A minibinder against a chagasin domain protein

The target was the proteinase inhibitor I42 chagasin domain-containing protein of a Gemmatimonadota bacterium.

Target sequence: MTTRSLLILAAGLGLNVACGDSANTIGPGNQLQVTNAADDFQWQVSNLDGVDQTLRYTWSNTGDSASVNQATALSGGTATITIRDASGAQVYTRSLTDNGTYASATGTTGAWQITVRLSNAKGTINFRVQKAP

Starting binder sequence: SEEAKKKIIKELKKFYIKKFDELEKQFKKKGADKEMLKKVRDQKDQFLDFLEKVMRKVDDPKQMADQVEMLEYVFDMKKQRLQQELREALQ

All structures and outcomes described here were predicted by computation, and none was measured.

The first round replaced V with I at position 74, in the binder's third helix, where the valine lay against the target's N126. The variant was predicted to bind better than the starting design and became the incumbent. Isoleucine met the same residue and gained no new partner. Its extra carbon may have fitted the surface more snugly, but the contacts alone did not explain the gain.

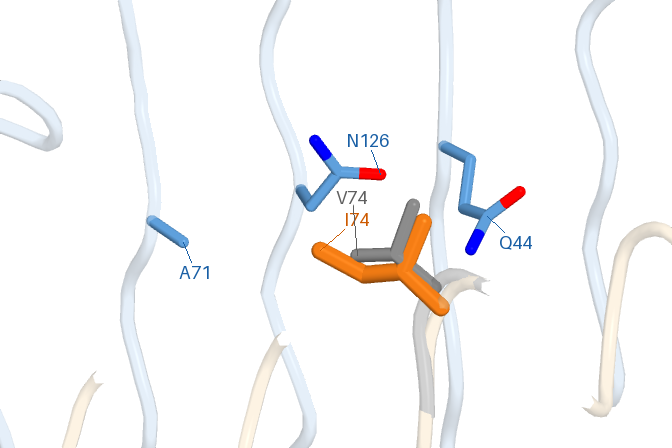
V to I at position 74 beside target Q44, A71 and N126, with the old side chain in gray, the new one in orange and the target's residues in blue. The close-ups each come from a single predicted structure, whose polar contacts are dashed; the description keeps to bonds found in a majority of the models.

The second round changed Y to L at position 73 and R to L at position 81, both in the third helix. The tyrosine had rested against the target's Q42 and R128 and hydrogen-bonded to both, while the arginine had touched target Q33 and bonded to the backbone of L32. Together the replacements greatly reduced predicted binding, and the incumbent stood. L73 still reached Q42 and R128, and L81 met Q31, but neither side chain could form hydrogen bonds. Binder D66 also lost its bond to the backbone of target T101. Small aliphatic groups may have suited these polar surroundings poorly, though the blame could not be divided between them.

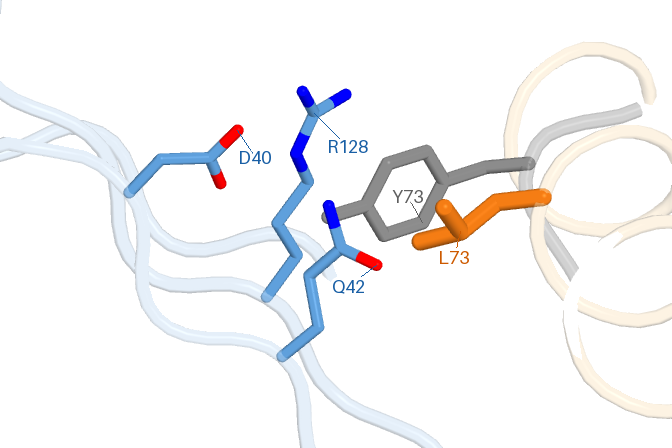
Y to L at position 73, with target D40, Q42 and R128.

The third round changed Q to S at position 67. This third-helix glutamine had hydrogen-bonded to the backbone of target Q70 and lain against A71 and N99. In the model, the replacement left the binder worse at binding, and it was dropped. Serine kept no lasting contact with the target. Although also polar, it was probably too short to span the gap.

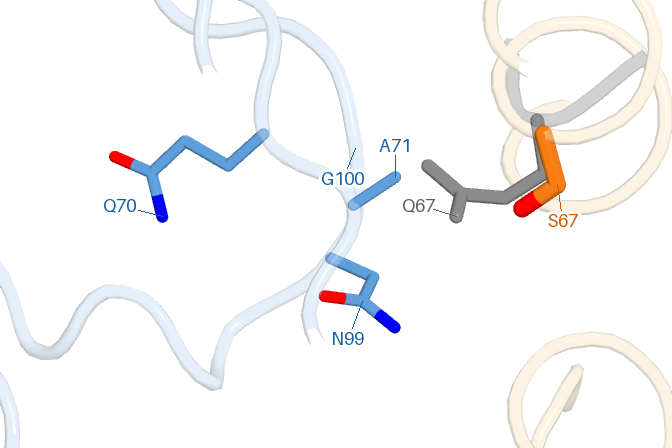
Q to S at position 67, with target Q70, A71, N99 and G100.

The fourth round changed Y to E at position 73 alone, where the ring and hydroxyl had engaged target Q42 and R128. With glutamate there, the binder was expected to fall far short of the incumbent, which was retained. The model could not place the variant on the target with confidence, so no new contacts could be read. A carboxylate might have seemed a natural partner for R128, but the result suggested that opposite charge was no substitute for a broad ring.

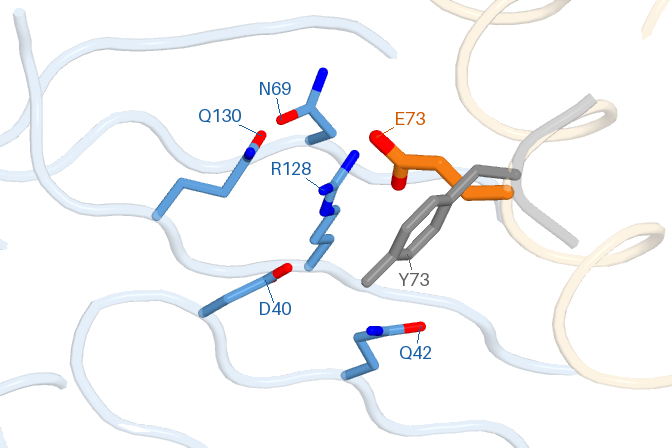
Y to E at position 73, laid onto the incumbent's pose, with target D40, Q42, N69, R128 and Q130.

The fifth round changed M to A at position 70, midway along the binding face of the third helix, where methionine had touched target N69, A71, N126 and F127. The variant was a better predicted binder and became the incumbent. Alanine only grazed N69 and A71, yet hydrogen bonds appeared around it: from binder K62 to the backbone of target T101, and from binder Y73 and the backbone of D66 to target N69. The methionine had perhaps propped the helix away from the target, so that removing it let the neighbors settle closer.

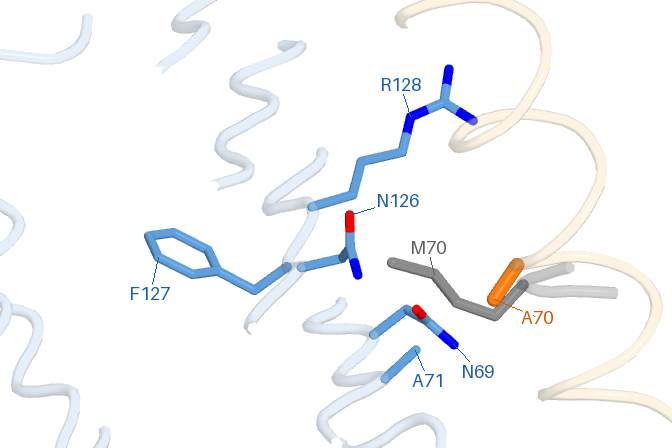
M to A at position 70, with target N69, A71, N126, F127 and R128.

The sixth round changed E to Q at position 35, a second-helix residue with no persistent target contact. The effect on predicted binding was essentially nil, and the incumbent stayed. Glutamine likewise found no partner, so the lost charge apparently mattered little there.

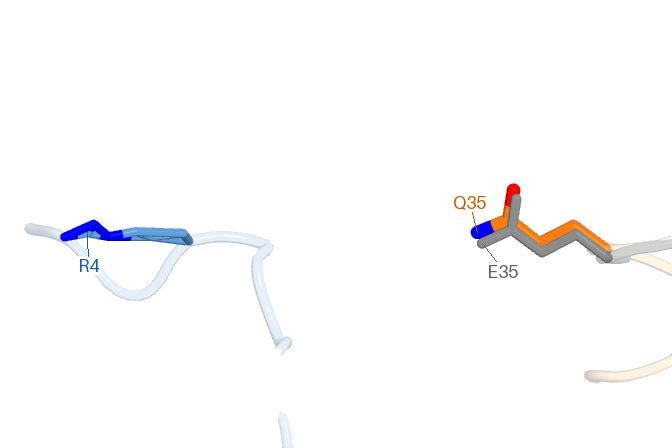
E to Q at position 35, with target R4.

The seventh round changed R to N at position 81. The arginine had stretched along target Q31 and Q33 and bonded to the backbone of L32. The replacement appeared to leave the modelled binder much worse at binding and was set aside. Asparagine merely brushed the two glutamines. Farther along the helix, binder K62, Q63 and D66 lost hydrogen bonds to target T101, N99 and N69, respectively. A side chain too short to support this end of the helix may have unsettled the other end as well.

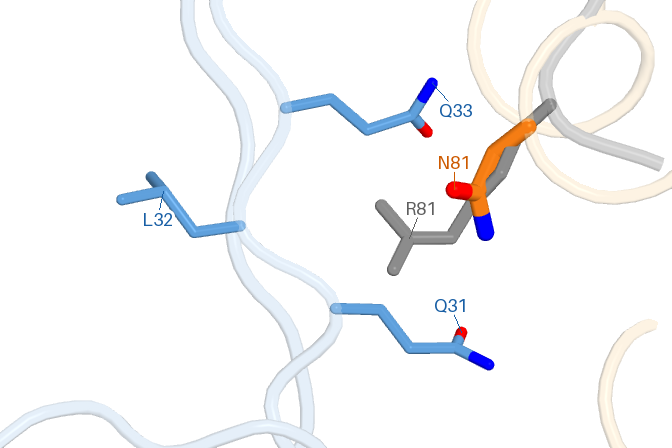
R to N at position 81, with target Q31, L32 and Q33.

The eighth round made two replacements in the second helix, Q to D at position 46 and F to M at position 50. The glutamine had only skimmed target Q31, S46 and N47, whereas the phenylalanine had covered A71, T72, A73 and T124. A binder carrying both was predicted to trail the incumbent by a wide margin, and neither was kept. No reliable bound arrangement emerged. Losing a flat ring from a patch of small side chains was a plausible cause, but the aspartate could also have contributed.

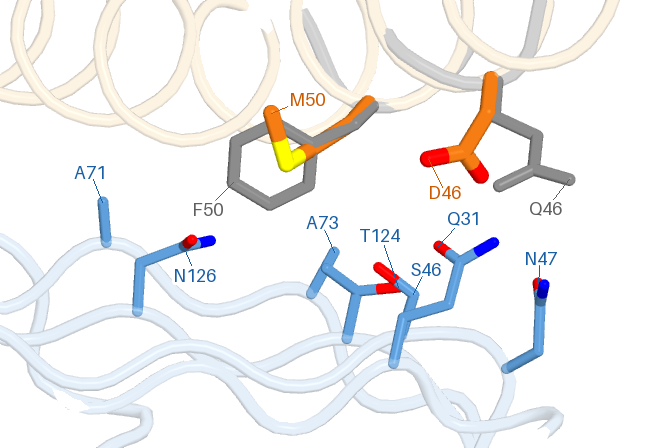
F to M at position 50 and Q to D at position 46, laid onto the incumbent's pose, with target Q31, S46, N47, A71, A73, T124 and N126.

The ninth round changed V to A at position 54, a second-helix residue in faint contact with target T72, A73 and N99. The variant was a worse predicted binder, and the incumbent remained. Alanine kept the same faint contacts. Binder Q67 came to rest against target A71, while K62 lost its bond to the backbone of T101. These shifts hinted that the valine helped to position the binder's helices, but they offered no firm explanation.

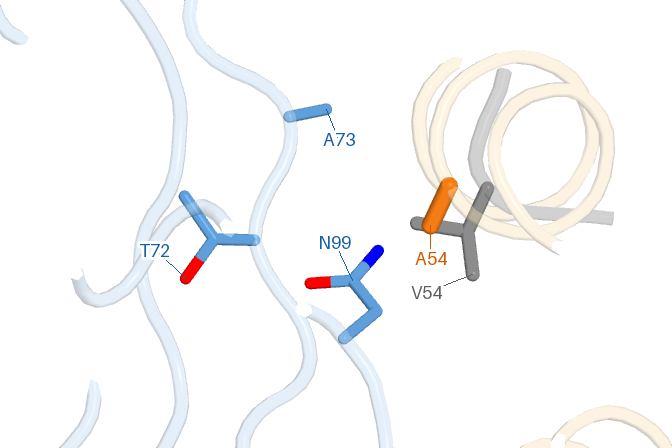
V to A at position 54, with target T72, A73 and N99.

The tenth round changed D to S at position 66 and Y to H at position 73. The aspartate had nestled against target G100 and T101, bonding to both the side chain and backbone of T101, while its own backbone bonded to N69. The tyrosine had bonded to N69 and lain against that residue, F127 and R128. The pair sharply reduced predicted binding and was discarded. The model settled on no trustworthy position for the binder. Both new side chains were smaller than the old, and either could have cost the helix an anchor.

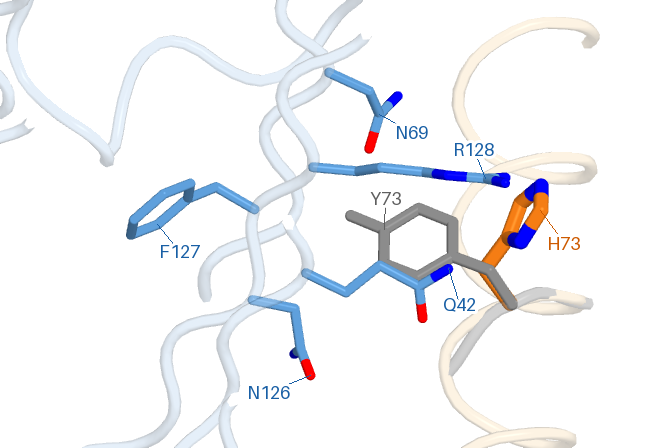
Y to H at position 73, laid onto the incumbent's pose, with target Q42, N69, N126, F127 and R128.

The eleventh round changed Q to E at position 46 and Y to W at position 73. The glutamine had sat at the fringe of target Q31, S46 and N47, and the tyrosine had engaged N69, F127 and R128. In the model, the pair left the binder better at binding, and this variant became the incumbent. E46 formed a hydrogen bond with target N47. W73 retained the bond to N69 and spread across Q42, N126, F127 and R128. Tryptophan offers a wider face than tyrosine while still carrying a hydrogen-bond donor, which probably suited this broad, partly polar surface. Since both replacements gained contacts, neither could be credited alone.

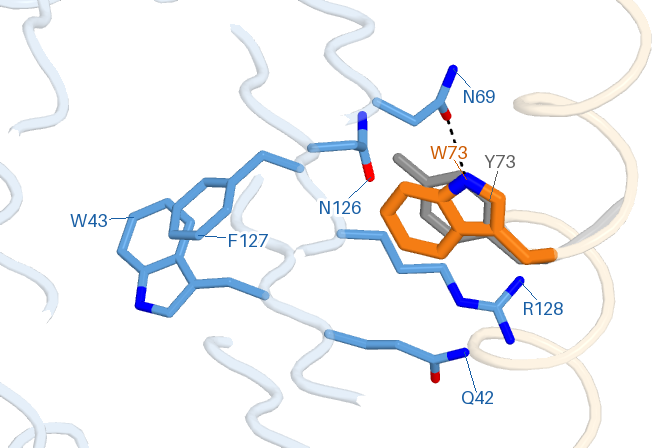
Y to W at position 73, with target Q42, W43, N69, N126, F127 and R128.

The twelfth round changed D to N at position 66 and K to S at position 78, both in the third helix. The aspartate had engaged target N69, G100 and T101, while the lysine had scarcely reached Q44. With both replacements, the binder was expected to perform far below the incumbent, which stayed. S78 gained a hydrogen bond to Q44, but N66 kept only its contact with G100. Binder Q43, K62 and Q63 also lost their bonds to target Q31, T101 and N99. Asparagine has aspartate's shape but trades an accepting oxygen for a donor and lacks the charge, so the carboxylate may have been what T101 needed. A cost from the serine could not be excluded.

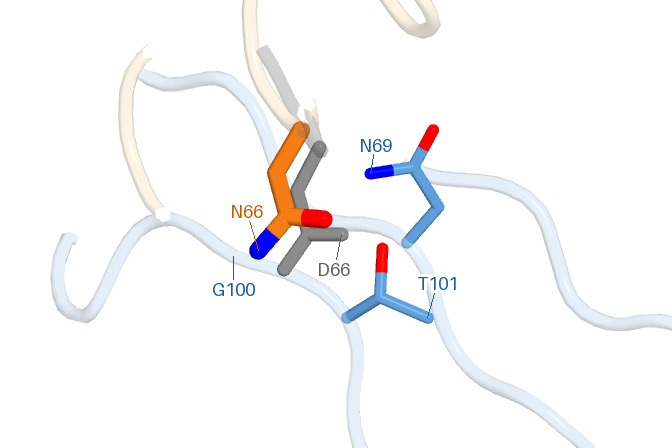
D to N at position 66, with target N69, G100 and T101.

The thirteenth round changed D to R at position 66 alone, again at the contact with target N69, G100 and T101. The variant was a far worse predicted binder and was not adopted. Arginine leaned against T101 without any of the aspartate's hydrogen bonds. Binder K62 lost its bond to T101, and Q67 lost contact with target N99. This isolated replacement supported the inference that the site favored a short, acidic acceptor, which neither serine, asparagine nor arginine supplied.

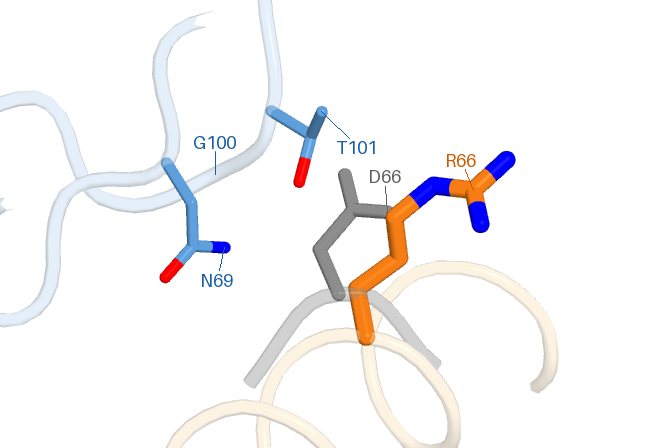
D to R at position 66, with target N69, G100 and T101.

The fourteenth round changed I to T at position 74, where isoleucine lay against target N126. Predicted binding was essentially unchanged, and isoleucine was retained. Threonine kept the N126 contact, and its backbone bonded to target Q44. That bond may have offset the smaller surface. Because threonine is about the size of the original valine, bulk alone was unlikely to govern this position.

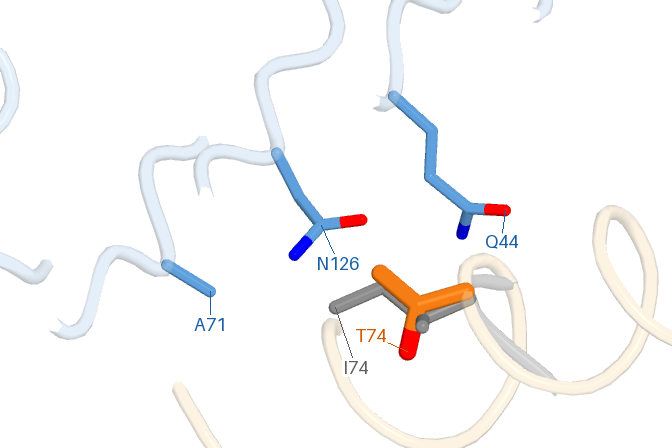
I to T at position 74, with target Q44, A71 and N126.

The fifteenth round changed R to Y at position 81. The arginine had lain along target Q31 and Q33 and bonded to the backbones of Q31 and L32. The replacement appeared to leave modelled binding neither better nor worse, and arginine stayed. Tyrosine still covered both glutamines, although the arginine's bonds disappeared, as did the bond from the backbone of binder M77 to target Q33. Set beside the results with asparagine and, less clearly, leucine, this suggested that size and reach mattered more here than charge or those particular bonds.

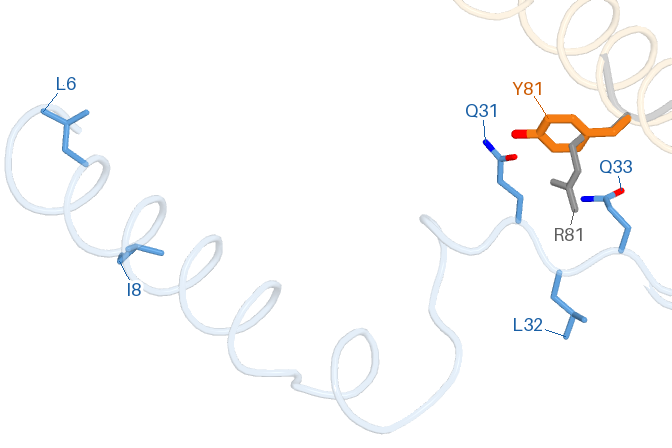
R to Y at position 81, with target L6, I8, Q31, L32 and Q33.

The sixteenth round changed A to E at position 4, in the first helix and away from the target. With it, the binder was predicted to track the incumbent closely, and alanine was kept. Glutamate made no steady contact either. Binder R81 lost its bond to the backbone of target Q31 at no evident cost.

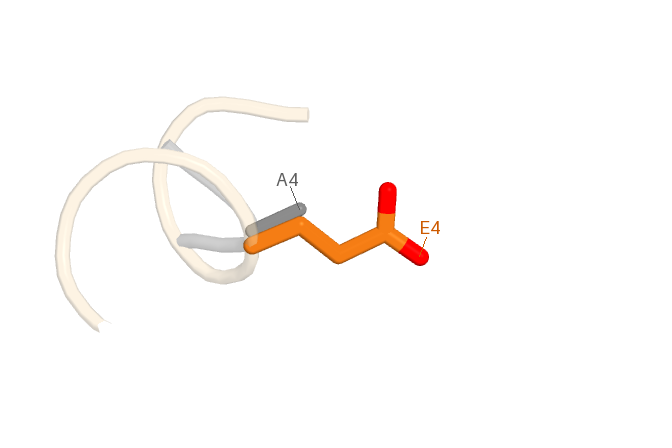
A to E at position 4, with no target residue near enough to be drawn.

The seventeenth round combined A to E at position 4 with W to N at position 73. The alanine had touched nothing on the target, while the tryptophan had covered Q42, N126, F127 and R128 and bonded to N69. The variant was a worse predicted binder, and the incumbent held. E4 again stayed clear of the target, and N73 met only R128, to which it hydrogen-bonded. Since the replacement at position 4 had been neutral alone, the loss most likely came from removing the ring.

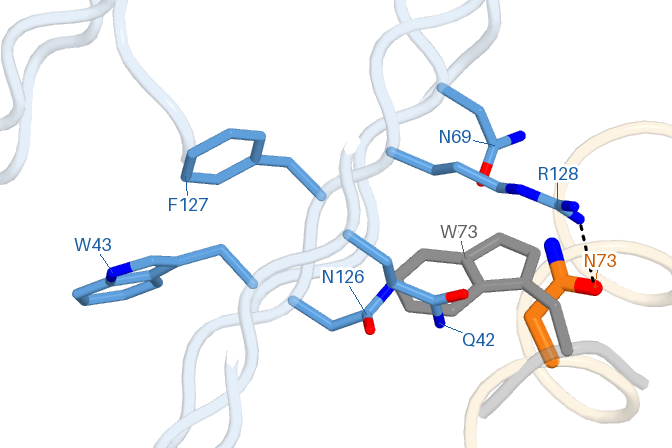
W to N at position 73, with target Q42, W43, N69, N126, F127 and R128.

The best design overall was the incumbent from the eleventh round. It carried V to I at position 74, M to A at position 70, Q to E at position 46 and Y to W at position 73, and it was predicted to bind far better than the starting design, with a confidently modelled interface.

Final binder sequence: SEEAKKKIIKELKKFYIKKFDELEKQFKKKGADKEMLKKVRDQKDEFLDFLEKVMRKVDDPKQMADQVEALEWIFDMKKQRLQQELREALQ

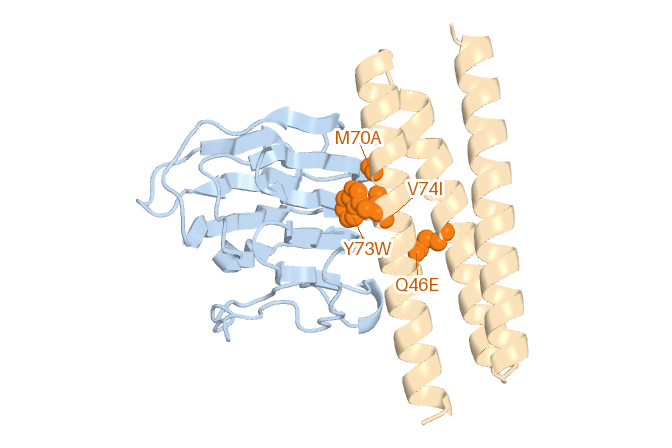
The whole final complex, with the target in pale blue, the binder in pale orange and the side chains that differ from the start as orange spheres.

The predictions favored a binder that laid its third helix closely across the target's strands and held the flanking loops. The clearest preferences along that helix were aspartate at position 66 for target T101, a glutamine long enough at 67 to reach the backbone of Q70, a small residue at 70, and a large aromatic able to donate a hydrogen bond at 73, over N69, F127 and R128. Position 81 needed a large side chain, arginine or tyrosine, against target Q31 and Q33, while position 74 accepted isoleucine or threonine. On the second helix, valine was preferred to alanine at 54. Binder F50, over the target's patch at A71 to A73, and E46, beside N47, belonged to the best design but were never tested singly, and the contacts of binder Q43, K53, K62, Q63 and M77 were never probed by replacement. The predictions argued against methionine's bulk at 70, giving up the acid at 66, and shrinking the side chains at 67, 73 or 81, and they showed no benefit from the charge changes tried away from the interface.